Q: The target is a DUF427 domain-containing protein from Phyllobacteriaceae: MQPLAANSARHPGALTITPFNGTVTVRFSDAIVASTERAKVLHEEGHDPVFYIPFEDIYFDLLEKTNTTRRSPSKGTASYWRVHAVGGSADDFMWAYETPDTPAKAIARHGAFDPDKARIDADPAEDKRHTPHIPE

The starting nanobody, numbered sequentially, is: QVQLQESGGGLVQPGGSLRLSCAASGSDFSKYSMGWYRQAPGKQRELVAAITSQDIPLYADSVKGRFTISRDNAKNTVYLQMNSLKPEDTAVYYCTAFRGPDNDGYWGQGTQVTVSS

The two are predicted to dock like this:
Amino acid sequence: MQPLAANSARHPGALTITPFNGTVTVRFSDAIVASTERAKVLHEEGHDPVFYIPFEDIYFDLLEKTNTTRRSPSKGTASYWRVHAVGGSADDFMWAYETPDTPAKAIARHGAFDPDKARIDADPAEDKRHTPHIPE
Amino acid sequence: QVQLQESGGGLVQPGGSLRLSCAASGSDFSKYSMGWYRQAPGKQRELVAAITSQDIPLYADSVKGRFTISRDNAKNTVYLQMNSLKPEDTAVYYCTAFRGPDNDGYWGQGTQVTVSS
Repeated sequence: MQPLAANSARHPGALTITPFNGTVTVRFSDAIVASTERAKVLHEEGHDPVFYIPFEDIYFDLLEKTNTTRRSPSKGTASYWRVHAVGGSADDFMWAYETPDTPAKAIARHGAFDPDKARIDADPAEDKRHTPHIPE
Repeated sequence: QVQLQESGGGLVQPGGSLRLSCAASGSDFSKYSMGWYRQAPGKQRELVAAITSQDIPLYADSVKGRFTISRDNAKNTVYLQMNSLKPEDTAVYYCTAFRGPDNDGYWGQGTQVTVSS
């Protein structure tokens, strides 16, 4: 279901975008598609939280923009990209609002990734006051 | 259909701690983002914490460093450990389960947390 929220795009607390302090890495299979220390998190009531990664930190050589678009009443029109890697591909892997509506202006030129297709790892910087748990 | 059942709310003094639990019924728990929202009287409902289907915890600025969200996929349960509680944390806390843009979100009935001297 793709909820339509009247005035949610312009109402405080309906859609918020905040910086994520830490490192976010996006993979398709074993390939790194994006790695950033400048991700943003978009929160919208009723929806999953979404990481948005600046285009400059995305490896577009693995991505192919397609003709798929989708309208969001709160954010604008999203464009979609397919991912290609050795041994596989996935449609609708990344999306971006290339000209976002005003409440989503902060995610202009940022890409978001489908969590059913992408592996997203986030390492927050604030936990470094404790002994870090490093699995490797 | 998913049902969510919260527990662990109550009355606590400032500086105290509470642990909220939320048990979820249904399959595919591991595919949901689980979370906690709260609503104080006269205020809009606000996100407190969420933990994504890929186990990434996310927090509102007002609770960072004091609250910890976790999930146990084997028990279909999400937890909110609330430390260093303040009077402004007083609210009804709702458990949530969200999955992708194609679902209506599921909400629990809420549990009252009151922080008062």

All structures and binding outcomes here are computed, not measured.

The binder's Phe98, in CDR3, rests on target Gly46 and His47. How would tryptophan's smaller aromatic cousin, tyrosine, fare there?

A: Likely far worse than the parent sequence, with no reliable pose. The added hydroxyl may fit poorly against this target loop.

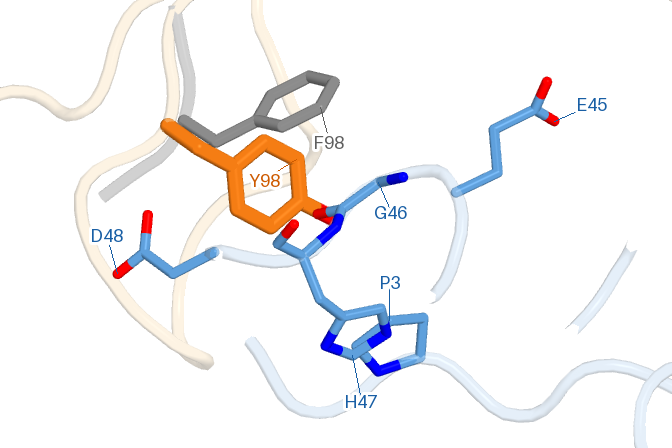
Tyrosine in place of Phe98 near target Gly46 and His47, with the old side chain gray, the new orange and target residues blue. In every panel, a dashed line is a polar contact in that particular model; the description keeps to bonds found in a majority of the models.

Q: Does binding get better or worse with histidine in place of Phe98?

A: Much worse, most likely. The binder finds no settled position, suggesting that a polar ring cannot replace the nonpolar contact.

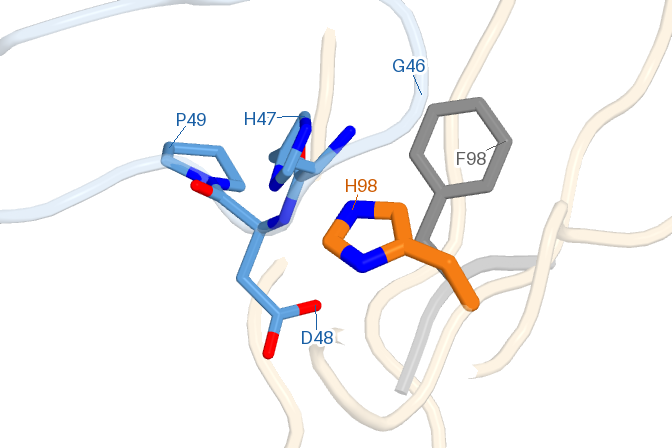
Histidine in place of Phe98, beside target Gly46 and His47.

Q: In CDR2, the binder's Ile56 packs against target Phe51, Ile120 and Ala122. Does lysine in place of Ile56, with valine in place of Phe98, improve recognition?

A: No, predicted recognition worsens sharply, and the pose is uncertain. Lysine may bring charge into a hydrophobic patch and valine may be too short, but their effects cannot be separated.

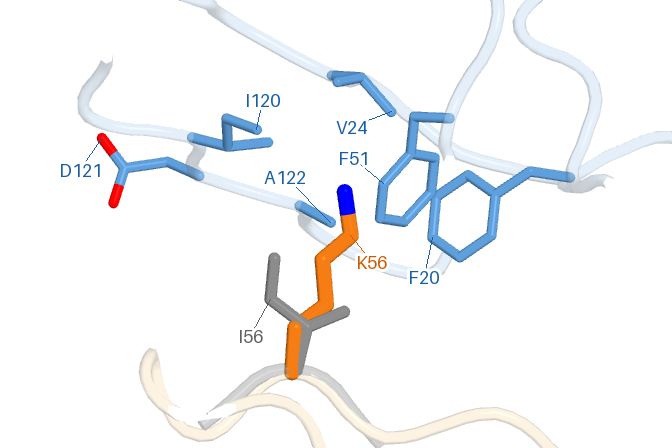
Lysine in place of Ile56, near target Phe51, Ile120 and Ala122.

Q: The binder's Leu58, also in CDR2, touches target Phe20, Val41, His43, Pro49 and Phe51. Is a variant with threonine in place of Leu58 and serine in place of Phe98 a weaker or stronger partner?

A: Far weaker, the model suggests, with no dependable pose. Both edits make a side chain smaller and more polar, so either could cost packing.

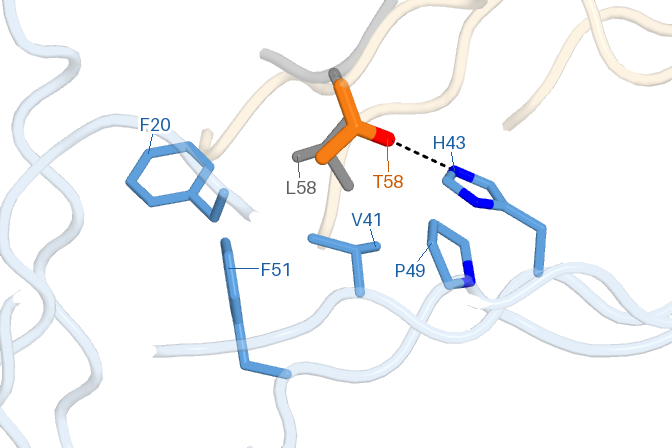
Threonine in place of Leu58, among target Phe20, Val41, Pro49 and Phe51.

Q: Is binding diminished with proline in place of Leu58 and asparagine in place of CDR3's Pro101, which has no steady target contact?

A: Yes, greatly, by prediction, and no convincing complex forms. Proline could distort the strand at 58, while losing Pro101 could loosen CDR3.

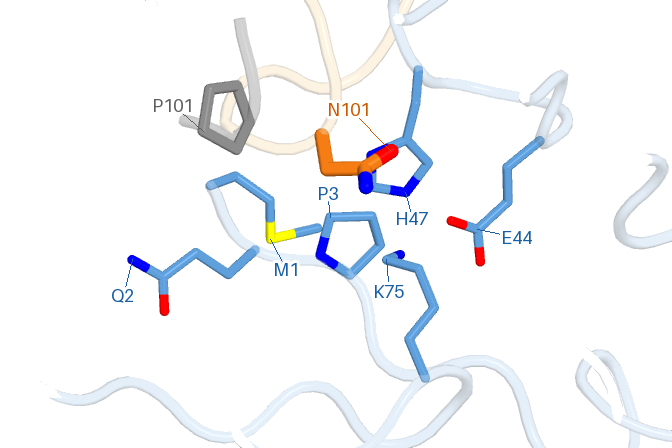
Asparagine in place of Pro101, with target Glu44, His47 and Lys75.

Q: The binder's Ser33, in CDR1, hydrogen-bonds to target Asp48. How would arginine fare there?

A: Likely worse, with no trustworthy pose. Although the charges are complementary, arginine may be too long for a spot serine already reaches.

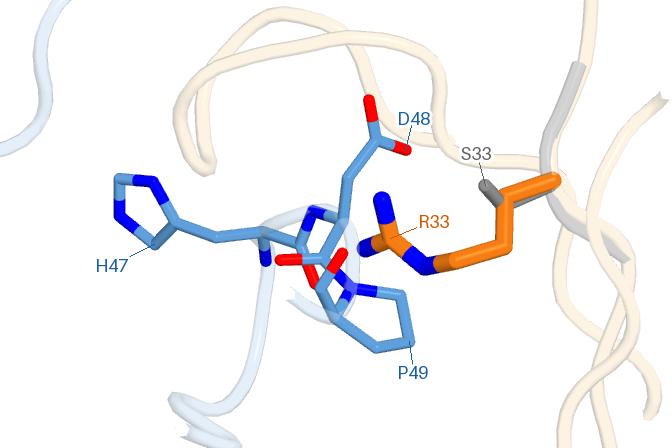
Arginine in place of Ser33, near target Asp48.

Q: The binder's Asp102, in CDR3, only grazes target Arg70. Does binding get better or worse with methionine in place of Phe98 and valine in place of Asp102?

A: Much better, most likely, and this becomes the parent sequence. The pose shifts: Met98 keeps target Gly46 and His47 and adds Pro49, while Val102 just brushes His47. The binder's Arg45 gains packing on target Glu45, and the backbones of its Gly100 and Asn103 gain hydrogen bonds to target Asp48 and His47, respectively. Flexible methionine may follow the loop better than a ring, though this variant alone cannot assign credit.

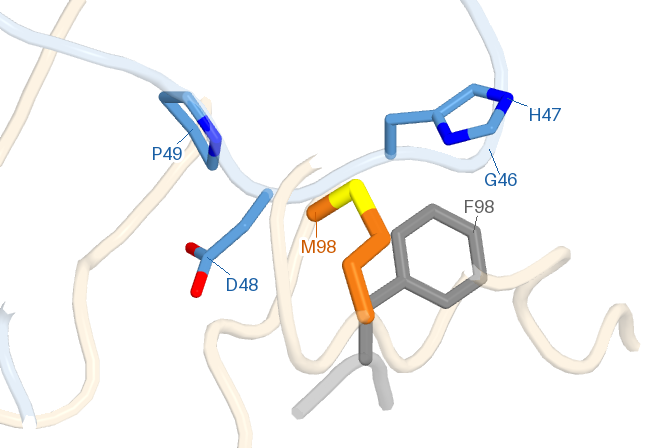
Methionine in place of Phe98, against target Gly46, His47 and Pro49.

Q: The binder's Ala50, in CDR2, lightly touches target His43 and Pro49, and its Gly105, in CDR3, shares a backbone hydrogen bond with target Gly46. Does serine in place of Ala50, with threonine in place of Gly105, improve recognition?

A: No, computed recognition is much worse, without a credible pose. Threonine may obstruct the backbone pairing, but serine could also contribute.

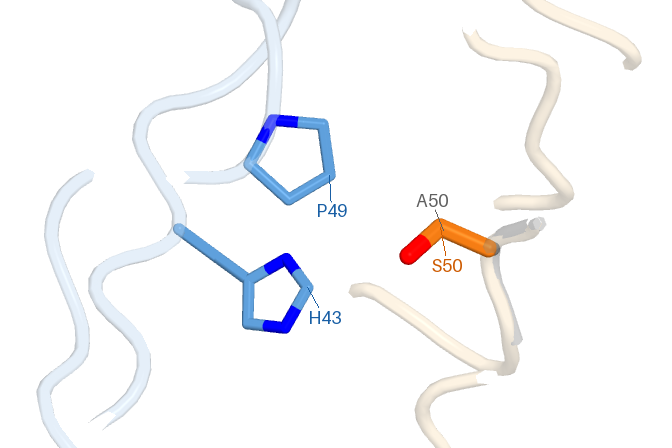
Serine in place of Ala50, near target His43 and Pro49.

Q: Is the binder a weaker or stronger partner with glycine in place of Ser33, which bonds to target Asp48, and leucine in place of Val102, which brushes target His47?

A: Weaker, the prediction suggests. Gly33 hardly reaches Asp48, and Leu102 meets target Leu4 in a shifted pose. The binder's Ser53 and Arg99 now hydrogen-bond to Asp48, and its Thr52 rests on target Pro49. However, its Gly100 loses its bonds to Asp48, and its Arg45 loses packing on target Glu45. The new contacts apparently fail to compensate.

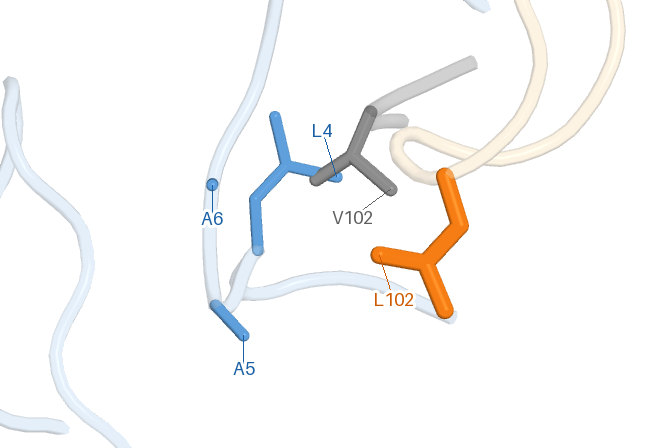
Leucine in place of Val102, beside target Leu4.

Q: Is binding diminished with methionine in place of Leu58, on the target's hydrophobic patch, and serine in place of CDR3's Arg99, which skims target Asp48?

A: Yes, a large loss is predicted, and the pose is unresolved. The patch may prefer leucine's branched shape, or removing a positive charge near acidic residues may hurt.

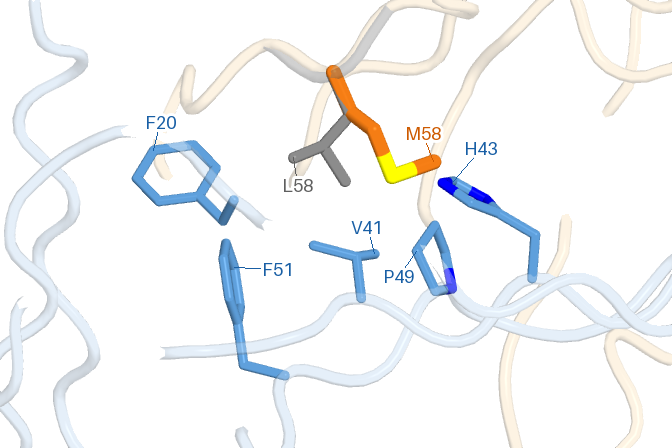
Methionine in place of Leu58, among target Phe20, Val41, Pro49 and Phe51.

Q: The binder's Asn103 hydrogen-bonds through its backbone to target His47. How would leucine fare there?

A: Likely worse. Leu103 makes only glancing contact with target Gly46 and His47, and the bond disappears. Asparagine may favor a loop shape that presents the backbone.

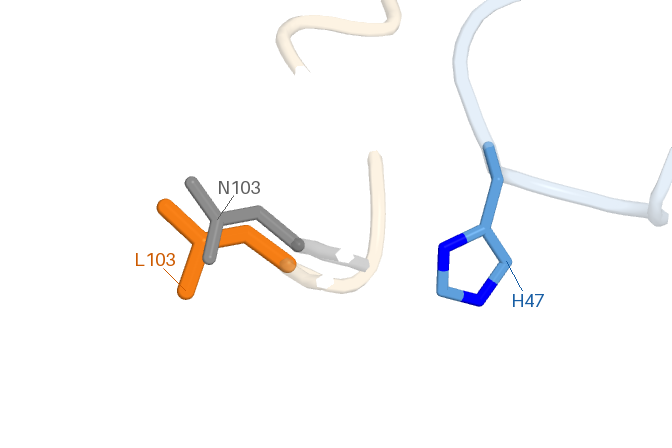
Leucine in place of Asn103, near target His47.

Q: Does binding get better or worse with arginine in place of Gly105, the backbone partner of target Gly46?

A: Far worse, most likely, with no clear pose. As with threonine, a side chain may crowd the backbones or resist a conformation that glycine allows.

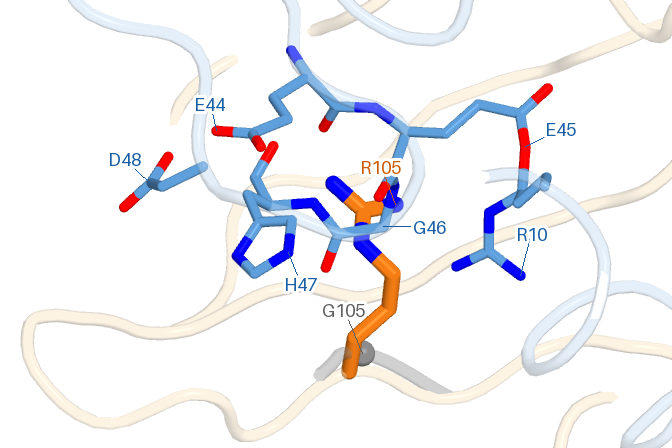
Arginine in place of Gly105, by target Glu45, Gly46 and His47.

Q: Does phenylalanine in place of Leu58, on that same hydrophobic patch, improve recognition?

A: No, modelled recognition worsens greatly. Phe58 keeps target Val41, His43, Pro49 and Phe51 but loses Phe20, and the pose moves. The binder's Ser33 gains packing on target Asp48, but its Gly100 loses the bond to Asp48's backbone, and its Arg45 loses packing on target Glu45. Shape seems to matter here beyond hydrophobicity.

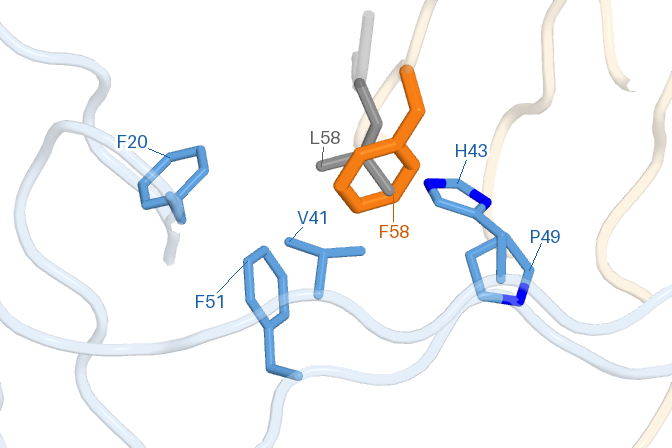
Phenylalanine in place of Leu58, with target Phe20, Val41, Pro49 and Phe51.

Q: Is the variant with aspartate in place of Val102, which brushes target His47, a weaker or stronger partner?

A: Far stronger, by prediction, so it becomes the parent sequence. Asp102 forms a salt bridge with target Lys75 and both packs against and hydrogen-bonds to Ser72, apparently outweighing repulsion from nearby Glu44. The binder's Lys31 gains a salt bridge to target Asp116, Met98 reaches target Asp48, and Asp104 takes over from Asn103 in bonding to target His47. Since this restores the starting aspartate, the earlier gain points to methionine.

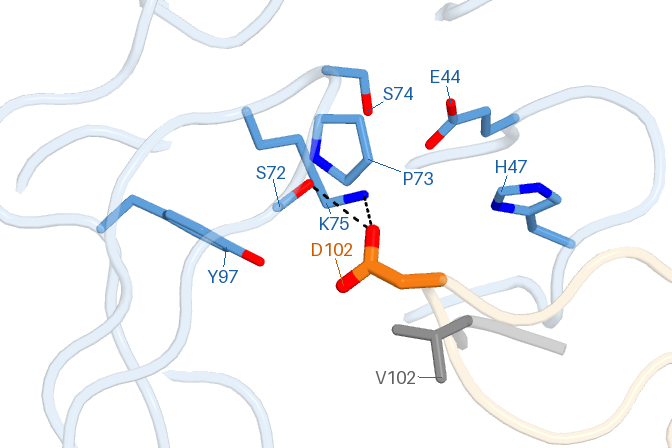
Aspartate in place of Val102, near target Glu44, Ser72 and Lys75.

Q: The binder's Arg99 now forms a salt bridge with target Asp116. Is binding diminished with phenylalanine in its place?

A: Yes, a steep drop is expected, with no reliable pose. An uncharged ring cannot make that bridge and probably suits the acidic surroundings poorly.

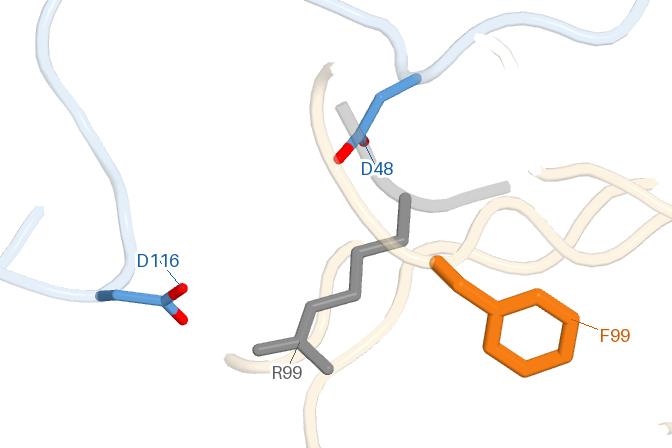
Phenylalanine in place of Arg99, near target Asp48 and Asp116.

Q: How would the binder fare with serine in place of Asp102, the partner of target Ser72 and Lys75?

A: Likely worse. Ser102 loses both partners and only grazes target His47, and the bridge from binder Lys31 to target Asp116 also goes. Like valine, serine lacks the charge that seems to anchor this loop.

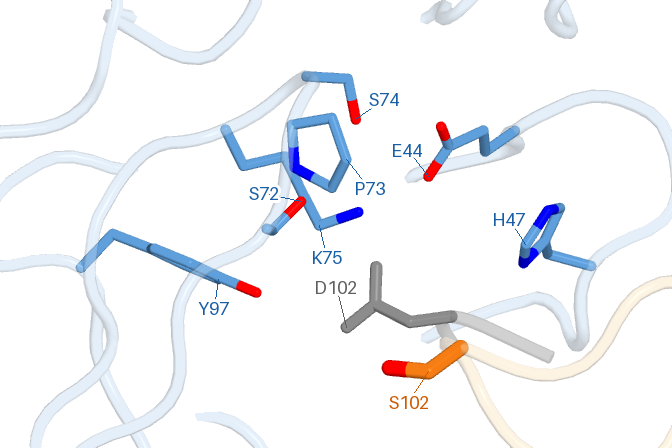
Serine in place of Asp102, with target His47, Ser72 and Lys75.

Q: Which design is best overall, and what does this target want?

A: The best carries only methionine in place of Phe98, and is predicted to bind far better than the start: QVQLQESGGGLVQPGGSLRLSCAASGSDFSKYSMGWYRQAPGKQRELVAAITSQDIPLYADSVKGRFTISRDNAKNTVYLQMNSLKPEDTAVYYCTAMRGPDNDGYWGQGTQVTVSS

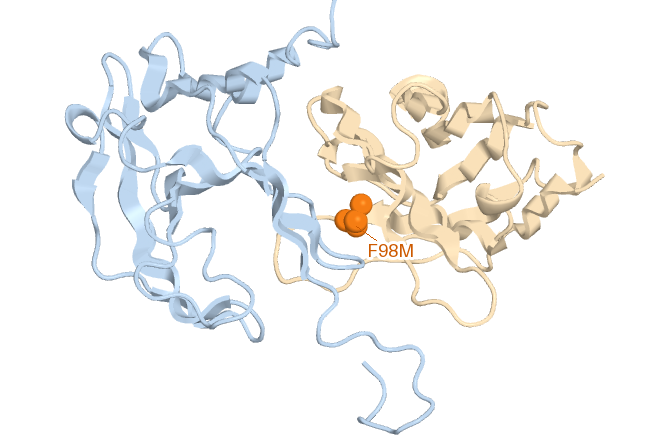
The final complex, target pale blue and binder pale orange, with the changed side chain, Met98, as orange spheres.

The predictions favor a close fit around the target loop from Glu45 to Pro49. On the binder, that means flexible, nonpolar Met98, small hydrogen-bonding Ser33, and Gly100 and Gly105 for backbone pairing, with Asn103 retained. Framework Tyr37, Arg45 and Trp107 meet target Glu45, though no edit tests them.

They also favor the binder's branched, aliphatic Ile56 and Leu58 on the patch around target Phe51, beside Gln54's untested bonds to the target backbone. Charges should pair: binder Asp102 with target Lys75, and binder Lys31 and Arg99 with target Asp116. They argue against polar rings at binder position 98, bulk at 33 or 105, an aromatic at 58, and loss of charge at 99 or 102.